The target is a bacterial dolichyl-phosphate beta-glucosyltransferase.

Target sequence: MAELELSVVIPAYNEEKRLPRFLDDVLQRLQGRRCEVIVVDDGSQDQTRQVVLSRCSAHPNLRLIALQRNCGKGAAVRAGMLAAHGALRLFADADGATAIQELARLERAIQAGAQVAIGSREGEGTVVTASRLRRFLGRWFNRAVRLGAISGIRDTQCGFKLFTAEATQRLFGMAREDGFAFDVEVLYLGRKLGLRIDEVPVNWTEIAGSKVRLLRDGLRMLRSVMRIRARWRTGRYEGRERKATPATELTPA

Starting nanobody, numbered sequentially along the chain: DVQLVESGGGVVQPGGSLRLSCVASGYLFSHSAMGWYRQAPGKEREKVAHITSFGIANYADSAKGRFTISRDESKNTVYLQMNSLRPEDTAAYYCRALWVRFLIEYWGQGTLVTVSS

Computed backbone of the complex, before any changes:
């Protein structure tokens, strides 16, 4: 039995408008590769599930995992990454801010010896929208994050990260964060376990409909960083019991 | 309190060279992609070159082979070495810093480059 070369995990919550184009691009671009594409529906209330289901009959390598309710991006990513079978496992945001062709940049880092390759939103085609409030709060939050966890990684928050199968099992088997701080948790654990993590510049375009709330999200990030550090220091990651999120793999009728 | 200070602009003959400098304040420099943009009178601002926080350089087609971007971490400074200058390179040149973790842009006030015979 041929082993799958790649798994692409796409967490989705209420992405009926953005997911179709991105999903079709992924499926088309990866045509001919031994791969699977796993969309993890995080309890969507819109047509997100139907977007995926309508494509399953034409794409035997497309899988849909549905969480029973909205559990958070971290929970969705963890569920998909642990259900994946590929030798390499990418998680990618459903909004298409990073195009699937950027995968090749991350693959080269893995080929050079990295166990984790993460996108950094500073590629030549990166487009951002200016924000004065973001500038004020960013300096304060950066100080807190620098003190807390992973001061050597420049971009922890890009939704385009590639892992070896071994790294996936170790990191997501230990991970406990269900929310948007899961990126920080996974990278923190990777550093603590001595995994080679390479940052790779990728093209990124800010997509309308950003769900970021700067002040609230910054305070939650600080609390999450402290919680992650505390879990490590008190040995709570050593239990090795994987965090399970109730999920059902759906197939077309 | 983040400031980007450009210098090194001036008037030069076609075929000449200039080196632009941009000094960044604070600890932001090491976590930012740095870039040079230009705006000629009556035109939109366009990218000339950028250099990632890791030191990987990228150039606009108009700059390839003639311009070199570099960064010096000890001085918190990004440079643009401009060679074989042409009249169409005449513009205000702006330094840009992108603080990658938070996706925050900072811009300098600009330095004028005039290429005339």
């Amino acid at each position: 039995m041929a082993e799958l070369e790649l798994s692409v995990v796409i967490p989705a919550y209420n992405e009926e408008k953005r997911l179709p184009r991105f999903l079709d691009d992924v499926l088309q671009r990866l045509q001919g590769r031994r791969c699977e594409v796993i969309v993890v529906d995080d309890g969507s209330q819109d047509q997100t599930r139907q977007v995926v289901l309508s494509r399953c009959s034409a794409h035997p390598n497309l899988r849909l995992i549905a969480l029973q309710r909205n559990c958070g991006k971290g929970a969705a990513v963890r569920a998909g990454m642990l259900a994946a079978h590929g030798a390499l496992r990418l998680f990618a945001d459903a909004d298409g801010a990073t195009a699937i062709q950027e995968l090749a940049r991350l693959e080269r880092a893995i080929q050079a010896g990295a166990q984790v390759a993460i996108g950094s939103r500073e590629g030549e085609g990166t487009v951002v929208t200016a924000s004065r409030l973001r500038r004020f709060l960013g300096r304060w939050f950066n100080r807190a994050v620098r003190l807390g966890a992973i001061s050597g990684i420049r971009d922890t928050q890009c939704g385009f990260k590639l892992f070896t199968a071994e790294a996936t099992q170790r990191l997501f088997g230990m991970a406990r964060e269900d929310g948007f701080a899961f990126d920080v948790e996974v990278l923190y654990l990777g550093r603590k376990l001595g995994l080679r993590i390479d940052e790779v510049p990728v093209n990124w375009t800010e997509i309308a409909g950003s769900k970021v709330r700067l002040l609230r999200d910054g305070l939650r990030m600080l609390r999450s960083v402290m919680r992650i550090r505390a879990r490590w220091r008190t040995g709570r990651y050593e239990g090795r019991e994987r965090k399970a999120t109730p999920a059902t793999e759906l197939t077309p009728a | 309190d983040v400031q980007l200070v450009e210098s090194g602009g001036g008037v030069v003959q076609p075929g000449g060279s200039l080196r632009l400098s941009c000094v960044a304040s604070g600890y932001l420099f090491s976590h930012s992609a740095m870039g040079w943009y230009r705006q000629a009178p009556g035109k939109e601002r366009e990218k000339v070159a950028h250099i990632t926080s890791f030191g990987i350089a990228n150039y606009a087609d108009s700059a390839k082979g003639r311009f070199t971007i570099s960064r010096d971490e000890s001085k918190n400074t990004v440079y643009l070495q401009m060679n074989s200058l042409r009249p169409e390179d005449t513009a205000a040149y702006y330094c840009r810093a992108l603080w990658v973790r938070f996706l925050i842009e900072y811009w300098g006030q600009g330095t004028l480059v005039t290429v005339s015979s």

All structures and binding outcomes here are computed, and none has been measured.

Problem: Hypothetically, would aspartate in place of Ser53 (CDR2) and isoleucine in place of Val100 (CDR3) make this binder worse at binding the target or better?

Solution: Worse, by prediction. Neither the starting design nor the variant settles into a reliable pose, so contacts cannot explain why. The start remains the parent sequence.

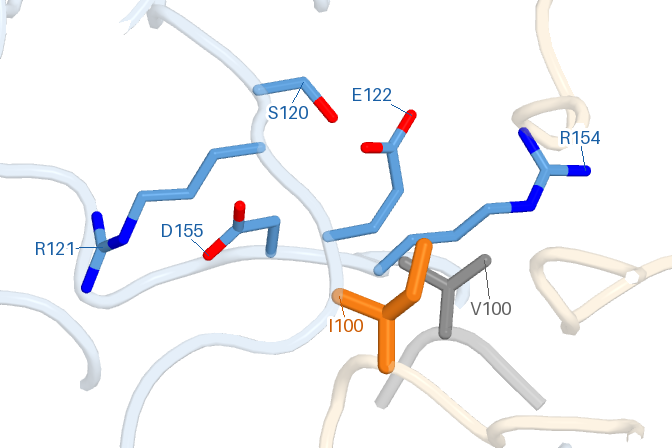
Isoleucine in place of Val100 near target Arg121, Glu122 and Arg154, with the old side chain gray, the new one orange and the target blue. In every panel, a dashed line is a polar contact in that particular model; only those that persist from model to model count as bonds in the text.

Problem: Can you tell me whether threonine in place of Leu98 and lysine in place of Glu105, both in CDR3, improve or worsen predicted binding?

Solution: They worsen it. One mutation shrinks a hydrophobic side chain and the other reverses a charge, but with no dependable pose the cause is unknown. Both are dropped.

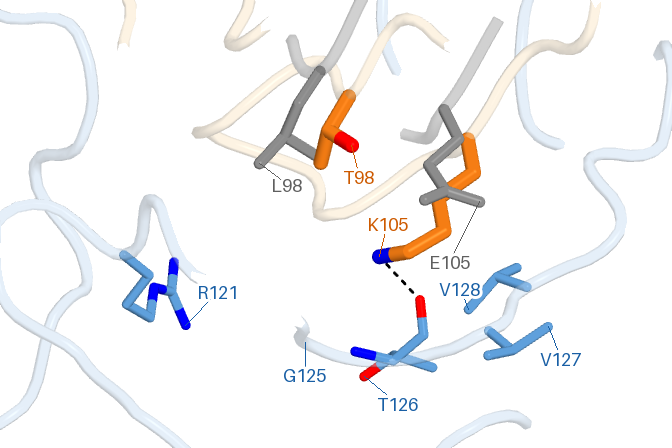
Threonine in place of Leu98 and lysine in place of Glu105, with target Arg121 and Val127.

Problem: Is predicted binding preserved, improved, or reduced with arginine in place of Ala33 (CDR1) and aspartate in place of Tyr106 (CDR3)?

Solution: Reduced. Placement on the target is still too uncertain to offer an explanation, and the parent sequence stands.

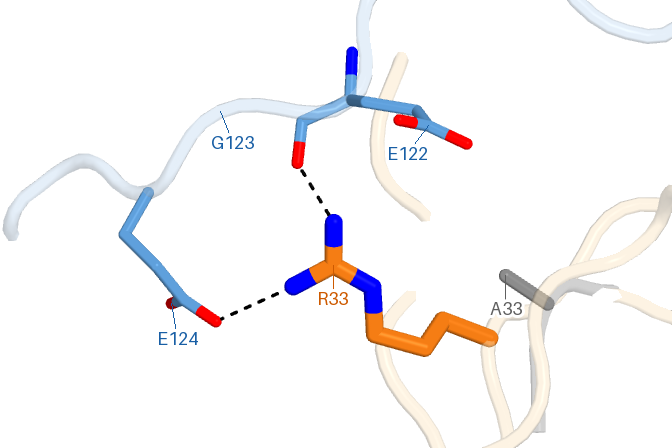
Arginine in place of Ala33, with target Glu122, Gly123 and Glu124.

Problem: Would tyrosine in place of His31 (CDR1) and proline in place of Val100 make modelled binding worse or better?

Solution: Better, and a credible pose appears. Tyr31 rests against target Val145, Ile153 and Arg154 and hydrogen-bonds to the backbone of Gly152. Pro100 nestles among target Arg121, Glu122, Arg154 and Asp155, its backbone hydrogen-bonding to Arg121. Tyrosine plausibly suits a patch offering both hydrophobic surface and exposed backbone, while proline may steady CDR3. Their contributions cannot be separated, and both enter the parent sequence.

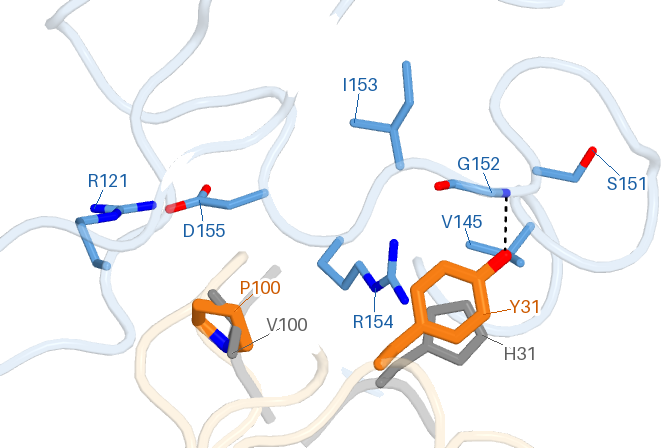
Tyrosine in place of His31 and proline in place of Val100, with target Arg121, Val145, Gly152 and Arg154.

Problem: Do lysine in place of Phe54 (CDR2) and glutamine in place of Arg101 (CDR3) improve or worsen predicted binding?

Solution: They improve it. Phe54 lies against target Glu122, Arg154, Glu199 and Pro201, whereas Lys54 only grazes Arg154 and Glu199. Gln101 keeps the arginine's hydrogen bonds to target Arg121 and Thr156, and adds a bond to the Thr156 backbone and contact with Phe141. Binder Leu98 also reaches target Trp204. A neutral amide may sit more comfortably near the target's arginines, though this trial does not isolate it. Both mutations carry forward.

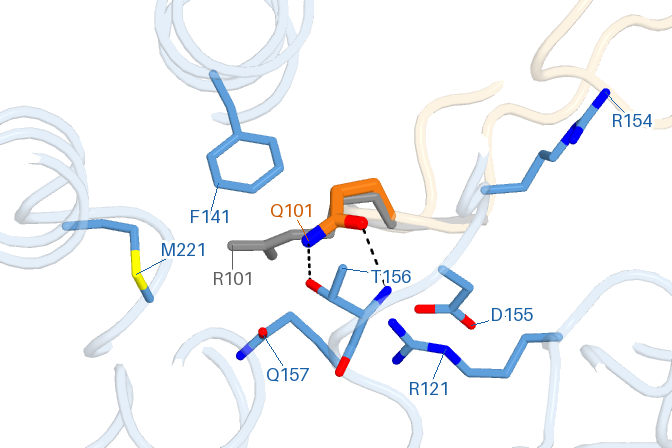
Glutamine in place of Arg101, with target Arg121, Phe141 and Thr156.

Problem: Is computed binding preserved, improved, or reduced with glutamate in place of Tyr31 and asparagine in place of Ser53?

Solution: Greatly reduced, and the pose becomes unreliable. In the parent sequence, Tyr31 covers target Val145, Ile153 and Arg154, while Ser53 hydrogen-bonds to target Glu122 and Arg154. Glutamate probably makes a poor substitute for the ring, and asparagine may crowd the serine's site. Neither is kept.

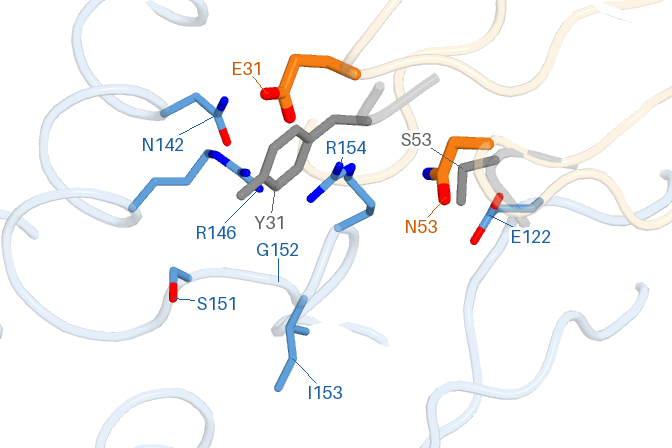
Glutamate in place of Tyr31 and asparagine in place of Ser53, with target Glu122, Gly152 and Arg154.

Problem: Hypothetically, would leucine in place of Tyr31 and arginine in place of Leu103 (CDR3) make binding worse or better?

Solution: Far worse, in the model. Leu31 lacks the tyrosine's hydrogen bond and merely brushes target Asn142, Arg146 and Arg154. Like the leucine it replaces, Arg103 contacts target Arg121 and Trp204. It forms a salt bridge with target Glu206 but brings positive charge close to Arg121. Lost packing and repulsion could each contribute, and the parent sequence is retained.

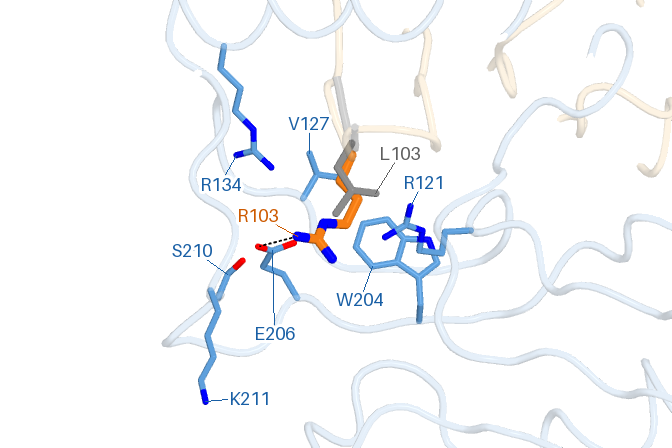
Arginine in place of Leu103, with target Arg121, Trp204 and Glu206.

Problem: Can you tell me whether histidine in place of Tyr31 and proline in place of Gln101 improve or worsen predicted binding?

Solution: They worsen it. His31 retains only target Arg154 among the tyrosine's partners. Pro101 still touches target Phe141 and bonds to Arg121 through its backbone, but cannot supply glutamine's hydrogen bonds to Thr156. New contacts from binder His50 and Lys54 apparently fail to compensate, and both mutations are discarded.

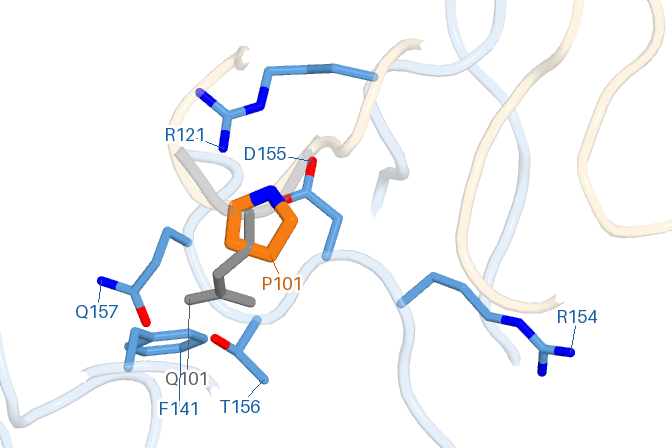
Proline in place of Gln101, with target Arg121, Phe141 and Thr156.

Problem: Is modelled binding preserved, improved, or reduced with tyrosine in place of Ser30 (CDR1) and leucine in place of Trp99 (CDR3)?

Solution: Improved. Ser30 offers just a backbone hydrogen bond to target Arg154. Tyr30 keeps it, lies against target Gly152 and Arg154, and adds hydrogen bonds to both. Leu99 trades the tryptophan's contacts with target Gly138 and Asn142 for Phe141. Binder Tyr31 loses its bond to Gly152 but gains contact with target Phe141 and Ile150, perhaps because the smaller leucine leaves room. The pair joins the parent sequence.

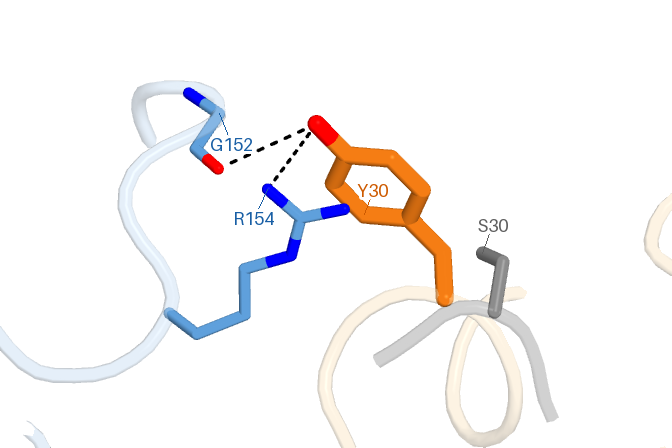
Tyrosine in place of Ser30, with target Gly152 and Arg154.

Problem: Would glutamate in place of Tyr30 and lysine in place of Leu103 make predicted binding worse or better?

Solution: Much worse. Despite its complementary charge, Glu30 keeps only the backbone bond to target Arg154, and binder Tyr31 loses some packing. Lys103 gives up the leucine's contact with target Trp204 and pairs with Glu206, close to the positive Arg121. As with arginine here, a salt bridge does not rescue the variant. The parent sequence stays.

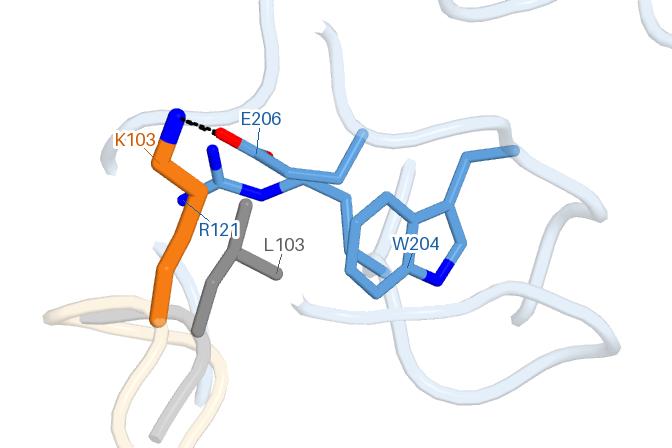
Lysine in place of Leu103, with target Arg121, Trp204 and Glu206.

Problem: Do glutamate in place of Ser53 and threonine in place of Ile104 (CDR3) improve or worsen computed binding?

Solution: They worsen it sharply, leaving no trustworthy pose. Ser53 hydrogen-bonds to target Glu122, which would probably repel a glutamate. Ile104 leans on target Arg134 and Leu137, where threonine would offer less hydrophobic surface. Either may be responsible, and neither carries forward.

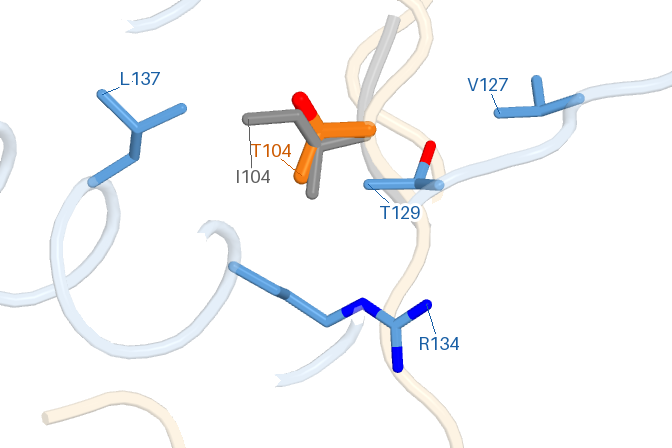
Threonine in place of Ile104, overlaid on the parent's pose, with target Arg134 and Leu137.

Problem: Is predicted binding preserved, improved, or reduced with serine in place of Tyr30 and valine in place of Pro100?

Solution: Greatly reduced. Both mutations restore starting residues. Ser30 keeps only the backbone bond to target Arg154. Val100 retains most of proline's contacts but loses Arg154, and the salt bridge from binder Lys54 to target Glu199 disappears. A weaker hold around Arg154 is a plausible cause. The parent sequence is unchanged.

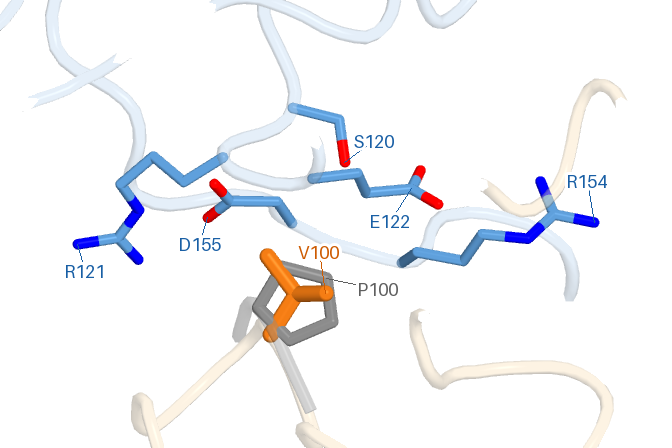
Valine in place of Pro100, with target Arg121, Glu122, Arg154 and Asp155.

Problem: Hypothetically, would glycine in place of Tyr30 and isoleucine in place of Leu98 make binding worse or better?

Solution: Far worse, by prediction. Gly30 preserves the backbone bond to target Arg154 but none of the ring's contacts. Ile98 leaves target Trp204 and only skims Arg121 and Val127, suggesting that side-chain shape matters here. Binder Lys54 again loses target Glu199. Both mutations are set aside.

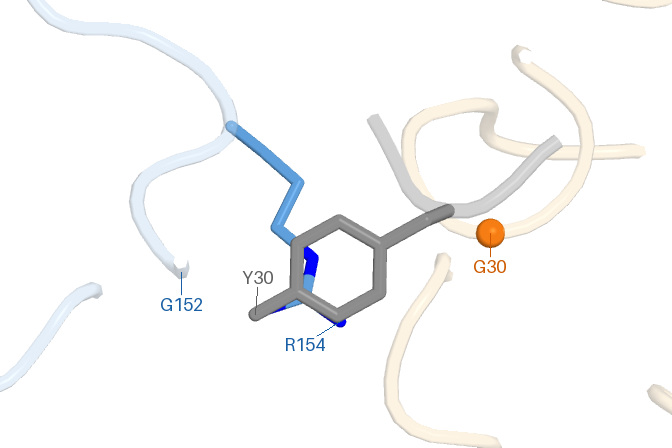
Glycine in place of Tyr30, with target Gly152 and Arg154.

Problem: Can you tell me whether serine in place of Tyr27 and asparagine in place of Ala33, both in CDR1, improve or worsen modelled binding?

Solution: They worsen it greatly, and no clear pose remains. Tyr27 rests on target Val145, which serine may be too short to reach. Ala33 sits against target Glu122, where there may be little room for more. The parent sequence keeps both residues.

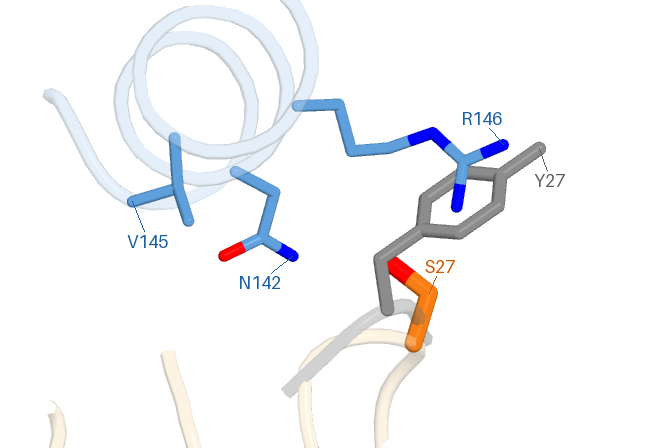
Serine in place of Tyr27, with target Asn142, Val145 and Arg146.

Problem: Is predicted binding preserved, improved, or reduced with serine in place of Tyr31 and arginine in place of Lys54?

Solution: Reduced. Tyr31 spans target Phe141, Val145, Ile150 and Gly152 through Arg154, and hydrogen-bonds to the Ser151 backbone. Ser31 makes only glancing contact with Asn142 and Arg154. Binder Tyr30 and Leu99 also lose contacts, suggesting that the ring supports its neighbors. Arg54 stays positive but lacks lysine's salt bridge to target Glu199. Neither mutation is adopted.

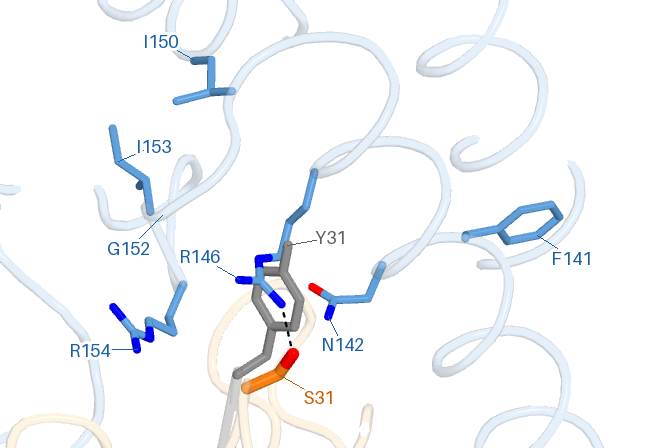
Serine in place of Tyr31, with target Phe141, Ile150, Ile153 and Arg154.

The best design overall carries Tyr30, Tyr31, Lys54, Leu99, Pro100 and Gln101. It is predicted to bind far better than the start, with moderate confidence in its interface.

Final sequence: DVQLVESGGGVVQPGGSLRLSCVASGYLFYYSAMGWYRQAPGKEREKVAHITSKGIANYADSAKGRFTISRDESKNTVYLQMNSLRPEDTAAYYCRALLPQFLIEYWGQGTLVTVSS

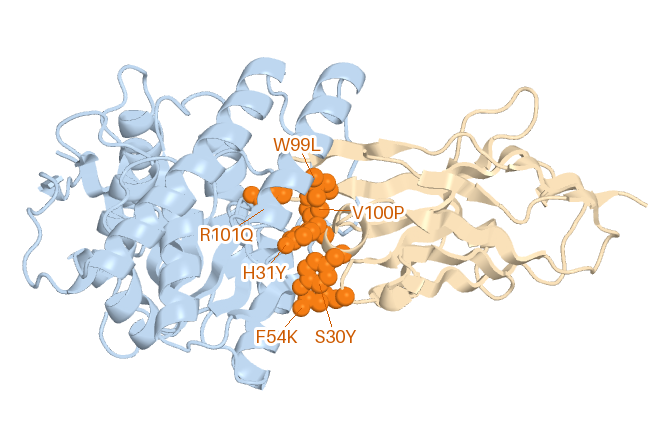
The whole final complex, with the target pale blue, the binder pale orange and side chains that differ from the start as orange spheres.

Because mutations come in pairs, individual preferences are inferences. The predictions favor tyrosines at binder positions 30 and 31, covering the target's Ile150 to Arg154 loop and nearby Phe141 and Val145 while hydrogen-bonding to exposed backbone. In CDR3 they favor proline at 100 beside target Arg121, and glutamine at 101 bonding to Thr156. Hydrophobic binder residues surround these: Leu98 and Leu103 on target Trp204, Leu99 and Phe102 on Phe141, and Ile104 on Leu137. Small residues at binder positions 33 and 53 appear to suit target Glu122, and lysine at 54 can pair with Glu199.

The predictions argue against trading the CDR1 tyrosines for smaller or acidic residues, enlarging positions 33 or 53, and placing positive charge at 103 beside target Arg121.